The binder covers a mostly helical surface on a phosphopantetheine-binding protein from Frankiaceae, where exposed hydrophobic side chains lie beside a tyrosine and several acidic residues.

Target sequence: MTADDDQTSAVLTEINSLINEIVQKYGSPPVDVTMDTLFHSELELESIDLVTLGVMLAARYGDQVSMAEFLSDKDLADVIGLRVGQVVDYVVSRLDVATAVD

Starting minibinder, 93 residues: SLREEGERIIEKLQEIINEDIPGEFRDLLEEIKKLIEEIIYANLSKEEKRERVRRIREALHEIVVEAVDEALKFADFLQEINMWLRKVKRALN

Here is the predicted structure of the unmutated complex.
């Protein structure tokens, strides 16, 4: 695996864990997600669940990861079609910026 | 019960609506409150209740995109509304 694949896999694993904290609150069994998993139709999660996920992500990775920023240009149709991999890629992109040499 | 949970949500909505909050956030909360009241108190068919659930979800999304600071501030409560909606949706199946 390349370094980018390792980071993507690590972020996906963490996001899967956080999704399961949210799903557990709803009384649903834990899920295994992939980069292609749909938040709305497959996990039955809504925009407010993505805000909750965002709070958890900021706690884990820092304020450079902002789901408010990520969602700011997305309408409801965008959220209905949102894949877990889009969030993973967003987080990875913000981690790369944070580690960039000044 | 589902009804009692909904009534508690209505009560909390009214408390927040009465606070010094931005007008656009207040309008969305007022809409959500009215829709929940219709689900609980109006004599609606299952399909009419499903339509109200969809409209509440749309209003919650509007809060996320238009009033993100308020969405973050009230995240626990907005999540409670979402949990209630999931229970209502399940009951309508």
């Amino acid at each position: 695996m390349t370094a980018d694949d390792d980071q993507t896999s690590a972020v996906l694993t963490e996001i899967n864990s956080l999704i399961n904290e949210i799903v557990q609150k709803y009384g649903s069994p834990p899920v295994d997600v992939t980069m292609d998993t749909l938040f709305h139709s497959e996990l039955e999660l809504e925009s407010i669940d993505l805000v909750t996920l965002g709070v958890m992500l900021a706690a884990r990775y820092g304020d450079q990861v902002s789901m408010a920023e990520f969602l700011s240009d997305k309408d409801l149709a965008d959220v209905i079609g949102l894949r877990v991999g889009q969030v993973v890629d967003y987080v990875v992109s913000r981690l790369d910026v944070a580690t960039a040499v000044d | 019960s589902l009804r009692e949970e909904g009534e508690r949500i209505i009560e909390k909505l009214q408390e927040i609506i009465n606070e010094d909050i931005p007008g656009e956030f207040r309008d969305l909360l007022e809409e959500i409150k009215k829709l929940i009241e219709e689900i609980i108190y109006a004599n609606l068919s299952k399909e009419e209740k499903r339509e109200r659930v969809r409209r509440i979800r749309e209003a919650l999304h509007e809060i996320v995109v238009e009033a993100v600071d308020e969405a973050l501030k009230f995240a626990d409560f907005l999540q409670e509304i979402n949990m209630w909606l999931r229970k209502v949706k399940r009951a309508l199946n």

Every structure and outcome here comes from comparing computer predictions; nothing is measured.

At the start, binder helix 3 sets R57 against target E46, H61 against S47, L76 and V79, and V64 against S47, I48 and V51. Binder helix 4 adds hydrophobic contacts with target I48, V51 and A68, and polar contacts around Y26 and D49. Each round makes one mutation in the parent sequence, meaning the best binder so far.

## Round 1: L78Y

How does L78Y change binding to the target?

Prediction: It leaves binding about as it is. Binder position 78, in helix 4, rests against target I48 as either leucine or tyrosine, which suggests there is room for a ring but little reward for one. Other contacts are both gained and lost, and the parent sequence keeps L78.

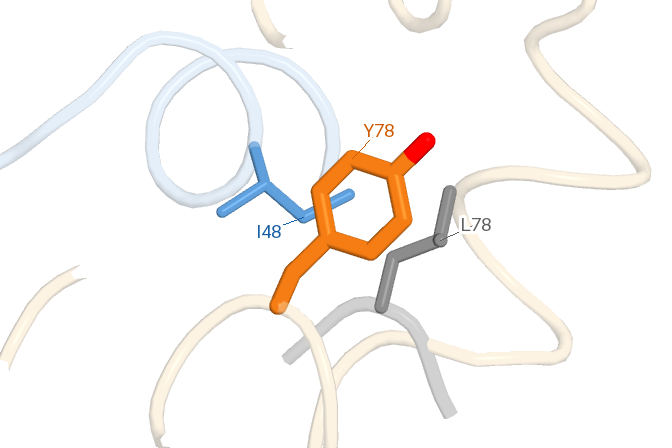
L78Y beside target I48, with the old side chain in gray, the new one in orange and the target in blue. These views use one predicted model apiece and draw its polar contacts as dashes; the text goes by what most predictions agree on, which may be fewer bonds.

## Round 2: H61N

Is H61N harmful or helpful to the complex?

Prediction: Helpful. In binder helix 3, asparagine keeps histidine's hydrogen bond to target S47 but gives up its packing against S47, L76 and V79. Meanwhile binder V65 reaches target L76, binder A71 reaches V51, and binder L72 reaches A68. The smaller side chain may let these hydrophobic residues settle closer. H61N is carried forward.

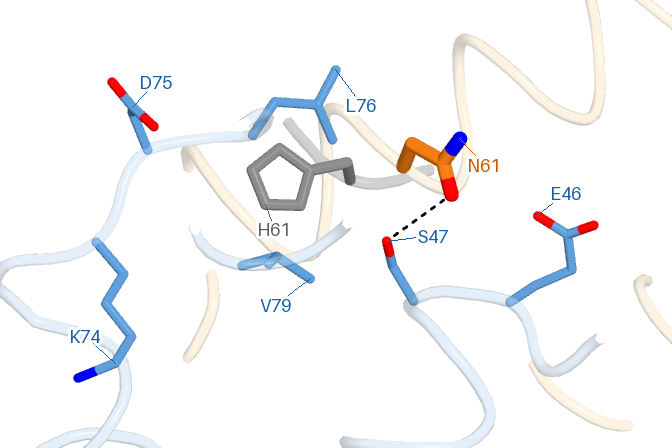
H61N with target S47, L76, V79 and their neighbours.

## Round 3: L78I

Is it correct to say that the L78I variant outperforms the parent sequence?

Prediction: No; performance is on par. Isoleucine branches closer to the backbone than leucine but offers target I48 a similar hydrocarbon surface. Binder N61 and V65 pick up contacts with target S47 and V79, respectively, without evident benefit. L78 stays.

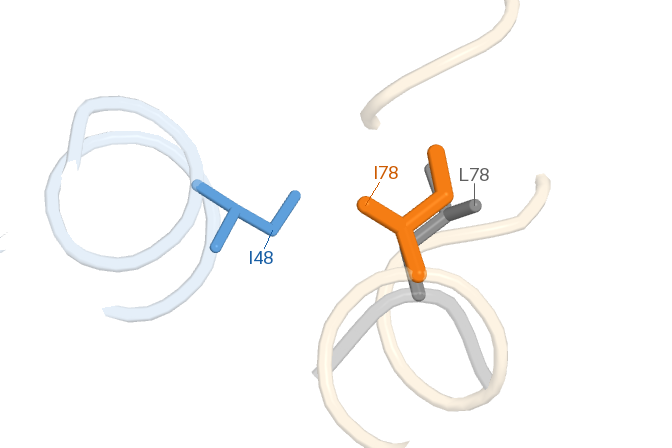
L78I next to target I48.

## Round 4: V64Y

Could you say whether V64Y improves the binder's affinity?

Prediction: No, expected affinity drops sharply. Binder V64, in helix 3, nestles against target S47, I48 and V51. With tyrosine there, the binder cannot be placed reliably, so its new contacts are unknown. A large ring probably does not fit the space that valine fills. V64 is retained.

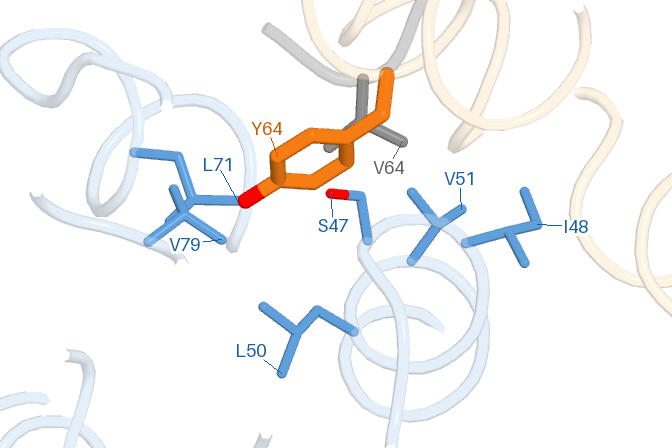
V64Y among target residues including S47, I48 and V51.

## Round 5: V64Q

How is binding affected by V64Q?

Prediction: Very negatively. Again no dependable arrangement of the complex emerges. Glutamine is slimmer than tyrosine, but it is longer than valine and would bring a polar amide toward the hydrophobic target residues I48 and V51. Either length or polarity could be responsible. The mutation is dropped.

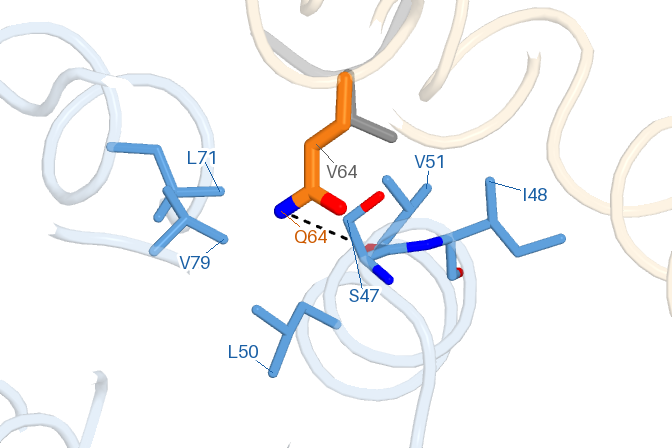
V64Q with nearby target residues, including S47, I48, V51 and L71.

## Round 6: A71E

If the A71E variant were built, would it beat the parent sequence at binding?

Prediction: Probably not; it would fall far short. Binder A71, in helix 4, touches target V51. Glutamate reaches both I48 and V51, while binder V64 loses its hold on those same residues. A charged group seems to displace a well-suited hydrophobic one, so alanine stays.

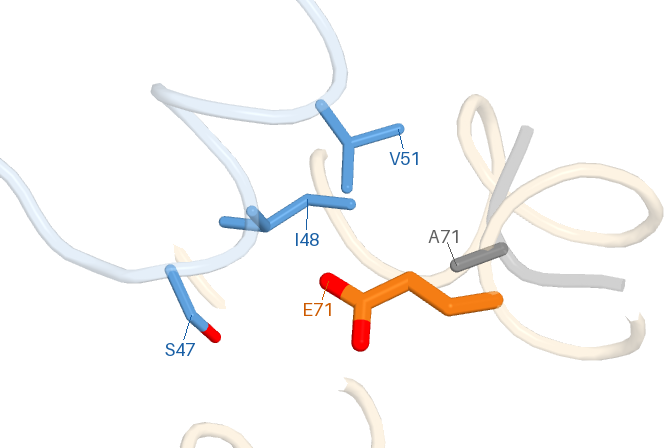
A71E near target S47, I48 and V51.

## Round 7: V68W

Briefly, what does V68W do to binding?

Prediction: It leaves binding roughly unchanged. At the beginning of binder helix 4, valine contacts target A68, whereas tryptophan spreads across V51, M67, A68 and L71. However, binder A71 loses target V51, and binder L72 loses both V51 and A68. The ring appears to take over surface that its neighbours already cover. It is not adopted.

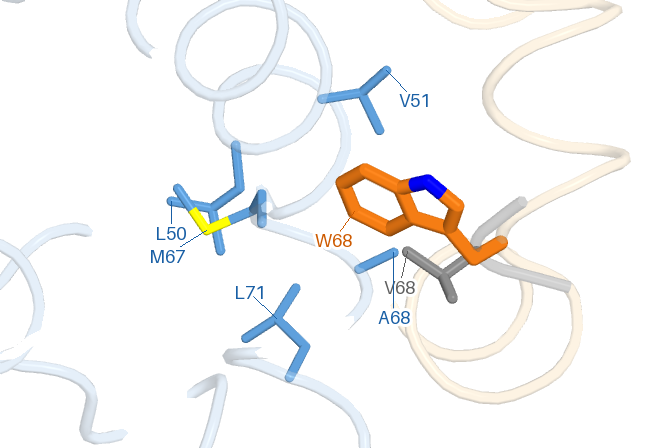
V68W facing target L50, V51, M67, A68 and L71.

## Round 8: L72F

Does L72F help or harm the complex?

Prediction: It helps. Leucine at this site in binder helix 4 meets target V51 and A68. Phenylalanine keeps both and extends to G54, V55 and M67, although binder A71 slips back from V51. The flat ring likely covers this hydrophobic patch more fully, using the room left by glycine's lack of a side chain. L72F joins H61N in the parent sequence.

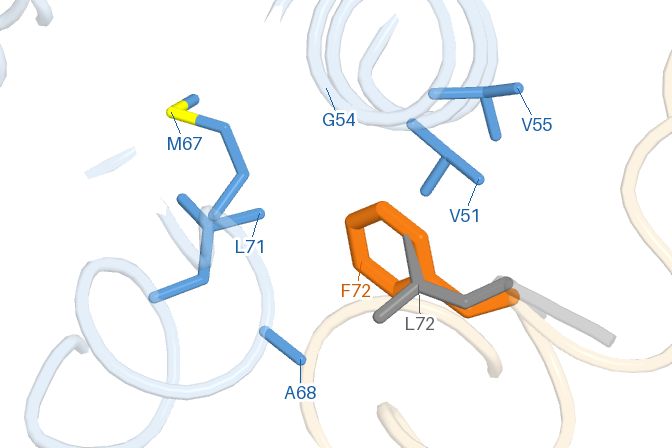
L72F against target V51, G54, V55, M67, A68 and L71.

## Round 9: V68W with F72

With F72 in place, is it true that the V68W variant outperforms the parent sequence?

Prediction: No; it underperforms badly. Tryptophan touches the same target residues as in round 7, but binder F72 loses target G54, and binder R57 and N61 each lose a contact with target E46. Only L72F distinguishes the two backgrounds, so the two rings probably compete for one patch. V68 remains.

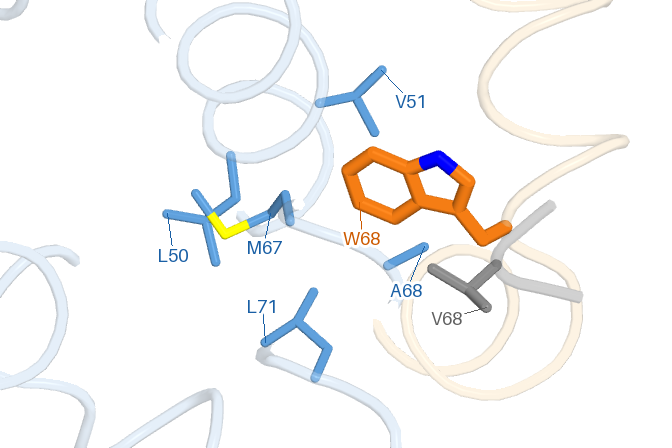
V68W in the F72 binder, near target V51, M67, A68 and L71.

## Round 10: R86N

Can you tell whether R86N improves affinity?

Prediction: No, modelled affinity is steady. In the current parent, R86 of helix 4 lies against target Y26, hydrogen-bonds to the backbone of E44 and forms a salt bridge with D49. Asparagine keeps only the Y26 contact. Binder R57 also loses its salt bridge to target E46, and binder Q79 its hydrogen bond to Y26. Competition from water may make these links worth little. R86 is kept.

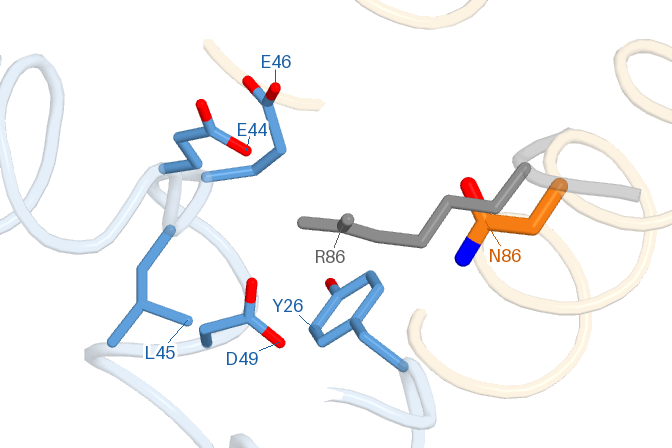
R86N beside target Y26, E44, L45, E46 and D49.

## Round 11: V64Q with F72

How does V64Q affect binding now that the parent sequence carries F72?

Prediction: Negatively, by a wide margin. This time the contacts can be read: glutamine touches target S47, V51 and L71 but abandons I48, and binder Q79 loses a hydrogen bond to target T52. A large loss in both backgrounds supports the idea that position 64 needs a compact nonpolar group. Valine stays.

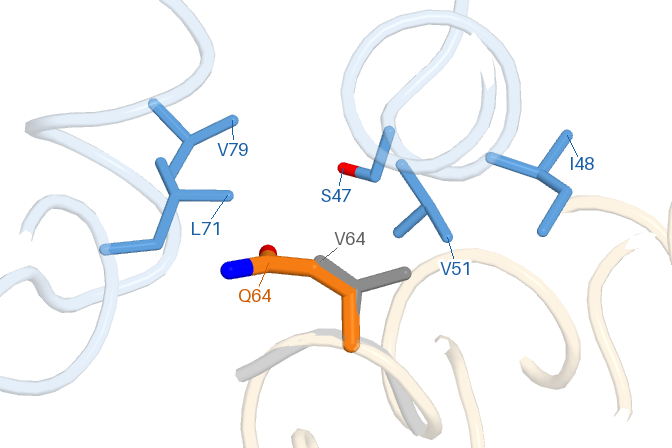
V64Q in the F72 binder, with target S47, I48, V51, L71 and V79.

## Round 12: R86A

Supposing the R86A variant were made, would it bind better than the parent sequence?

Prediction: Probably not; they would be even. Alanine still touches target Y26 but cannot make arginine's bonds to E44 and D49, and binder Q79 again loses its hydrogen bond to Y26. Together with R86N, this suggests that arginine's polar contacts are dispensable. The parent is unchanged.

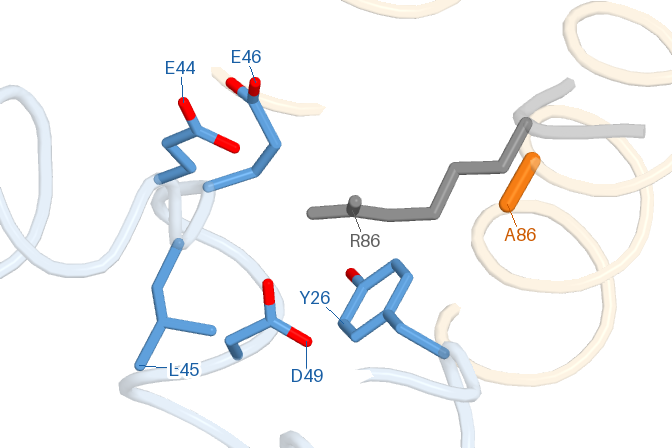
R86A near target Y26, E44 and D49.

## Round 13: F72Y

In short, how does F72Y change binding?

Prediction: It erodes binding. Tyrosine retains target V51, V55 and A68 but loses G54 and M67. Its only addition is a hydroxyl, which needs space and a hydrogen-bond partner, and may therefore shift the ring off part of this nonpolar patch. F72 is retained.

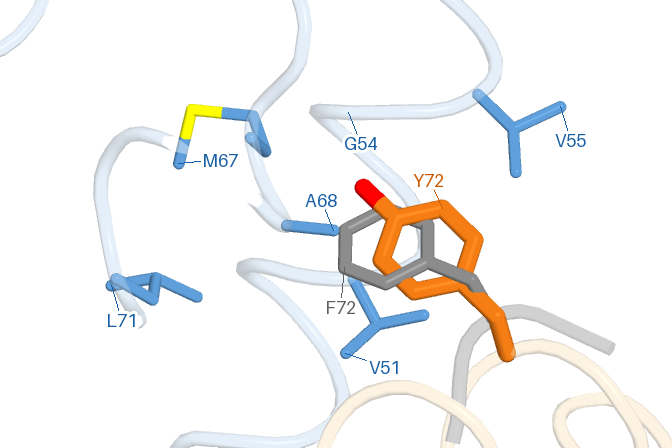
F72Y with target V51, G54, V55, M67, A68 and L71.

## Round 14: A71L

Is A71L helpful or harmful to the complex?

Prediction: Very harmful. Binder A71 now only grazes target V51. Leucine presses against I48 and V51, while binder V64 loses both and binder F72 loses target G54. Glutamate displaces V64 in the same way in round 6, so size, more than charge, looks like the shared problem. Alanine stays.

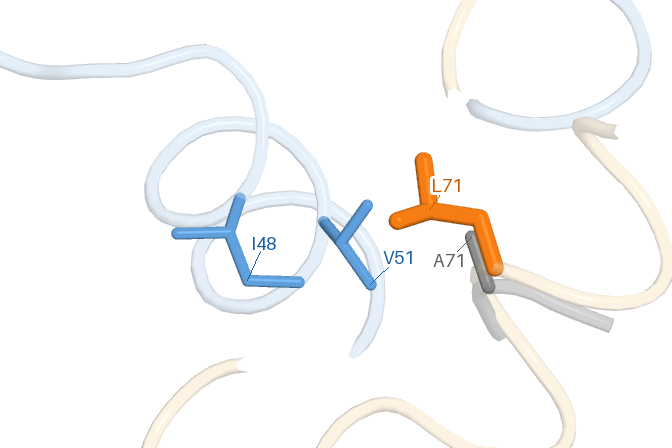
A71L next to target I48 and V51.

## Round 15: N61D

Is it fair to say that the N61D variant outperforms the parent sequence?

Prediction: Yes, it does. Aspartate keeps a hydrogen bond to target S47 and touches L76, though it loses asparagine's other S47 contacts and its hydrogen bond to E46. It also puts a negative charge near target E46, which is normally unfavorable. Binder L60 and Q79 both gain contact with target I48, which may compensate, but the contacts do not fully explain the gain. D61 replaces N61 in the parent sequence.

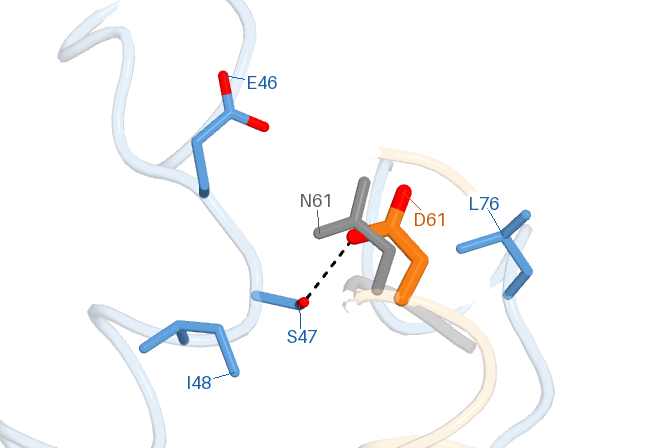
N61D among target E46, S47, I48 and L76.

## Round 16: V64A

Would you say that V64A improves affinity?

Prediction: No, computed affinity drops. Alanine touches target S47 but no longer reaches I48 or V51. Binder A71 regains target V51, while binder V68 loses target S72. The setback is milder than with tyrosine or glutamine, suggesting that underfilling this space costs less than inserting a larger, more polar group. V64 is kept.

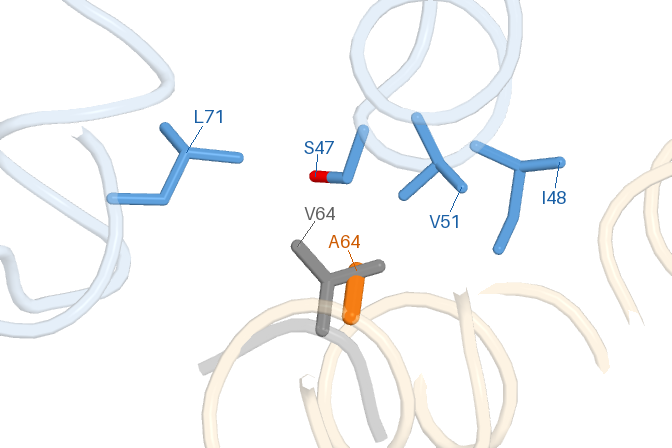
V64A facing target S47, I48, V51 and L71.

## Round 17: E4K

How is binding affected by E4K?

Prediction: Hardly at all. Binder position 4 lies in helix 1, away from the interface, and neither glutamate nor lysine makes a lasting contact with the target. Reversing a charge at this distance shows no benefit, despite the target's acidic surface. E4 remains.

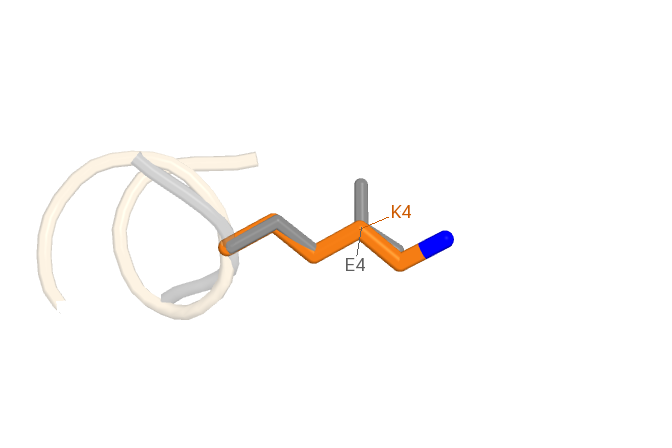
E4K on the binder, with no target residue near enough to show.

## Round 18: Q79V

If the Q79V variant were built, would it beat the parent sequence?

Prediction: Probably not; it would fall well behind. Binder Q79, in helix 4, hydrogen-bonds to target Y26 and D49 and leans on I48. Valine only brushes K25, I48 and T52. Binder N82 also loses its bond to target D49, and binder L60 its contact with I48. Glutamine's reach and amide seem to support a wider network, and it is retained.

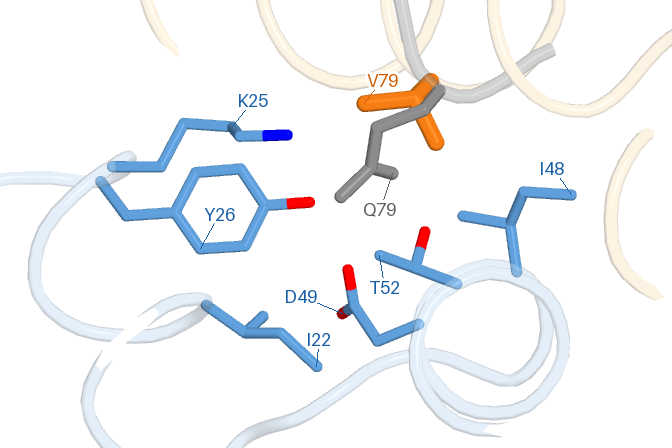
Q79V with target I22, K25, Y26, I48, D49 and T52.

## What this target wants from a binder

The best design carries H61D/L72F, with D61 reached by way of asparagine, and is predicted to bind far better than the starting design, through a confidently modelled interface.

Final sequence: SLREEGERIIEKLQEIINEDIPGEFRDLLEEIKKLIEEIIYANLSKEEKRERVRRIREALDEIVVEAVDEAFKFADFLQEINMWLRKVKRALN

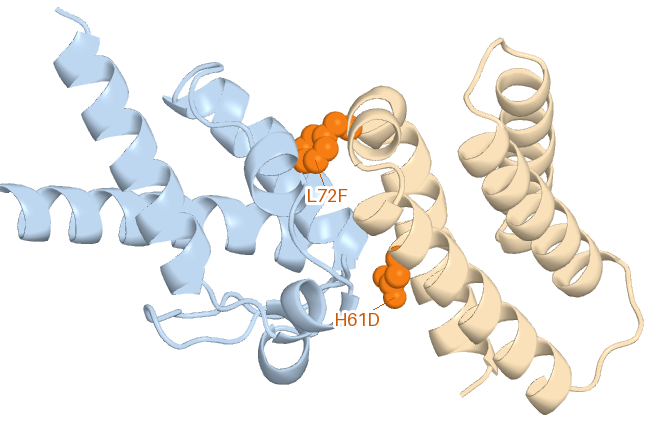
The final complex, with the target in pale blue, the binder in pale orange and the changed side chains, D61 and F72, as orange spheres.

The predictions favor a closely fitted hydrophobic centre. Binder position 64 does best as valine against target I48 and V51: alanine appears too small, and glutamine and tyrosine too large or polar. Binder position 72 prefers phenylalanine to leucine or tyrosine over target V51, G54, V55, M67 and A68. The residues between them should leave room, with alanine at 71 and no tryptophan at 68 once F72 is present.

Around that centre, the predictions favor a short hydrogen-bond partner for target S47 at binder position 61, with aspartate the best of those tried, and glutamine at 79 to engage target Y26 and D49. Binder positions 4, 78 and 86 tolerate the substitutions tested without gaining from them. The main things to avoid are removing the hydrogen bonds of binder Q79 and adding bulk that wins contacts at the expense of binder V64 or F72.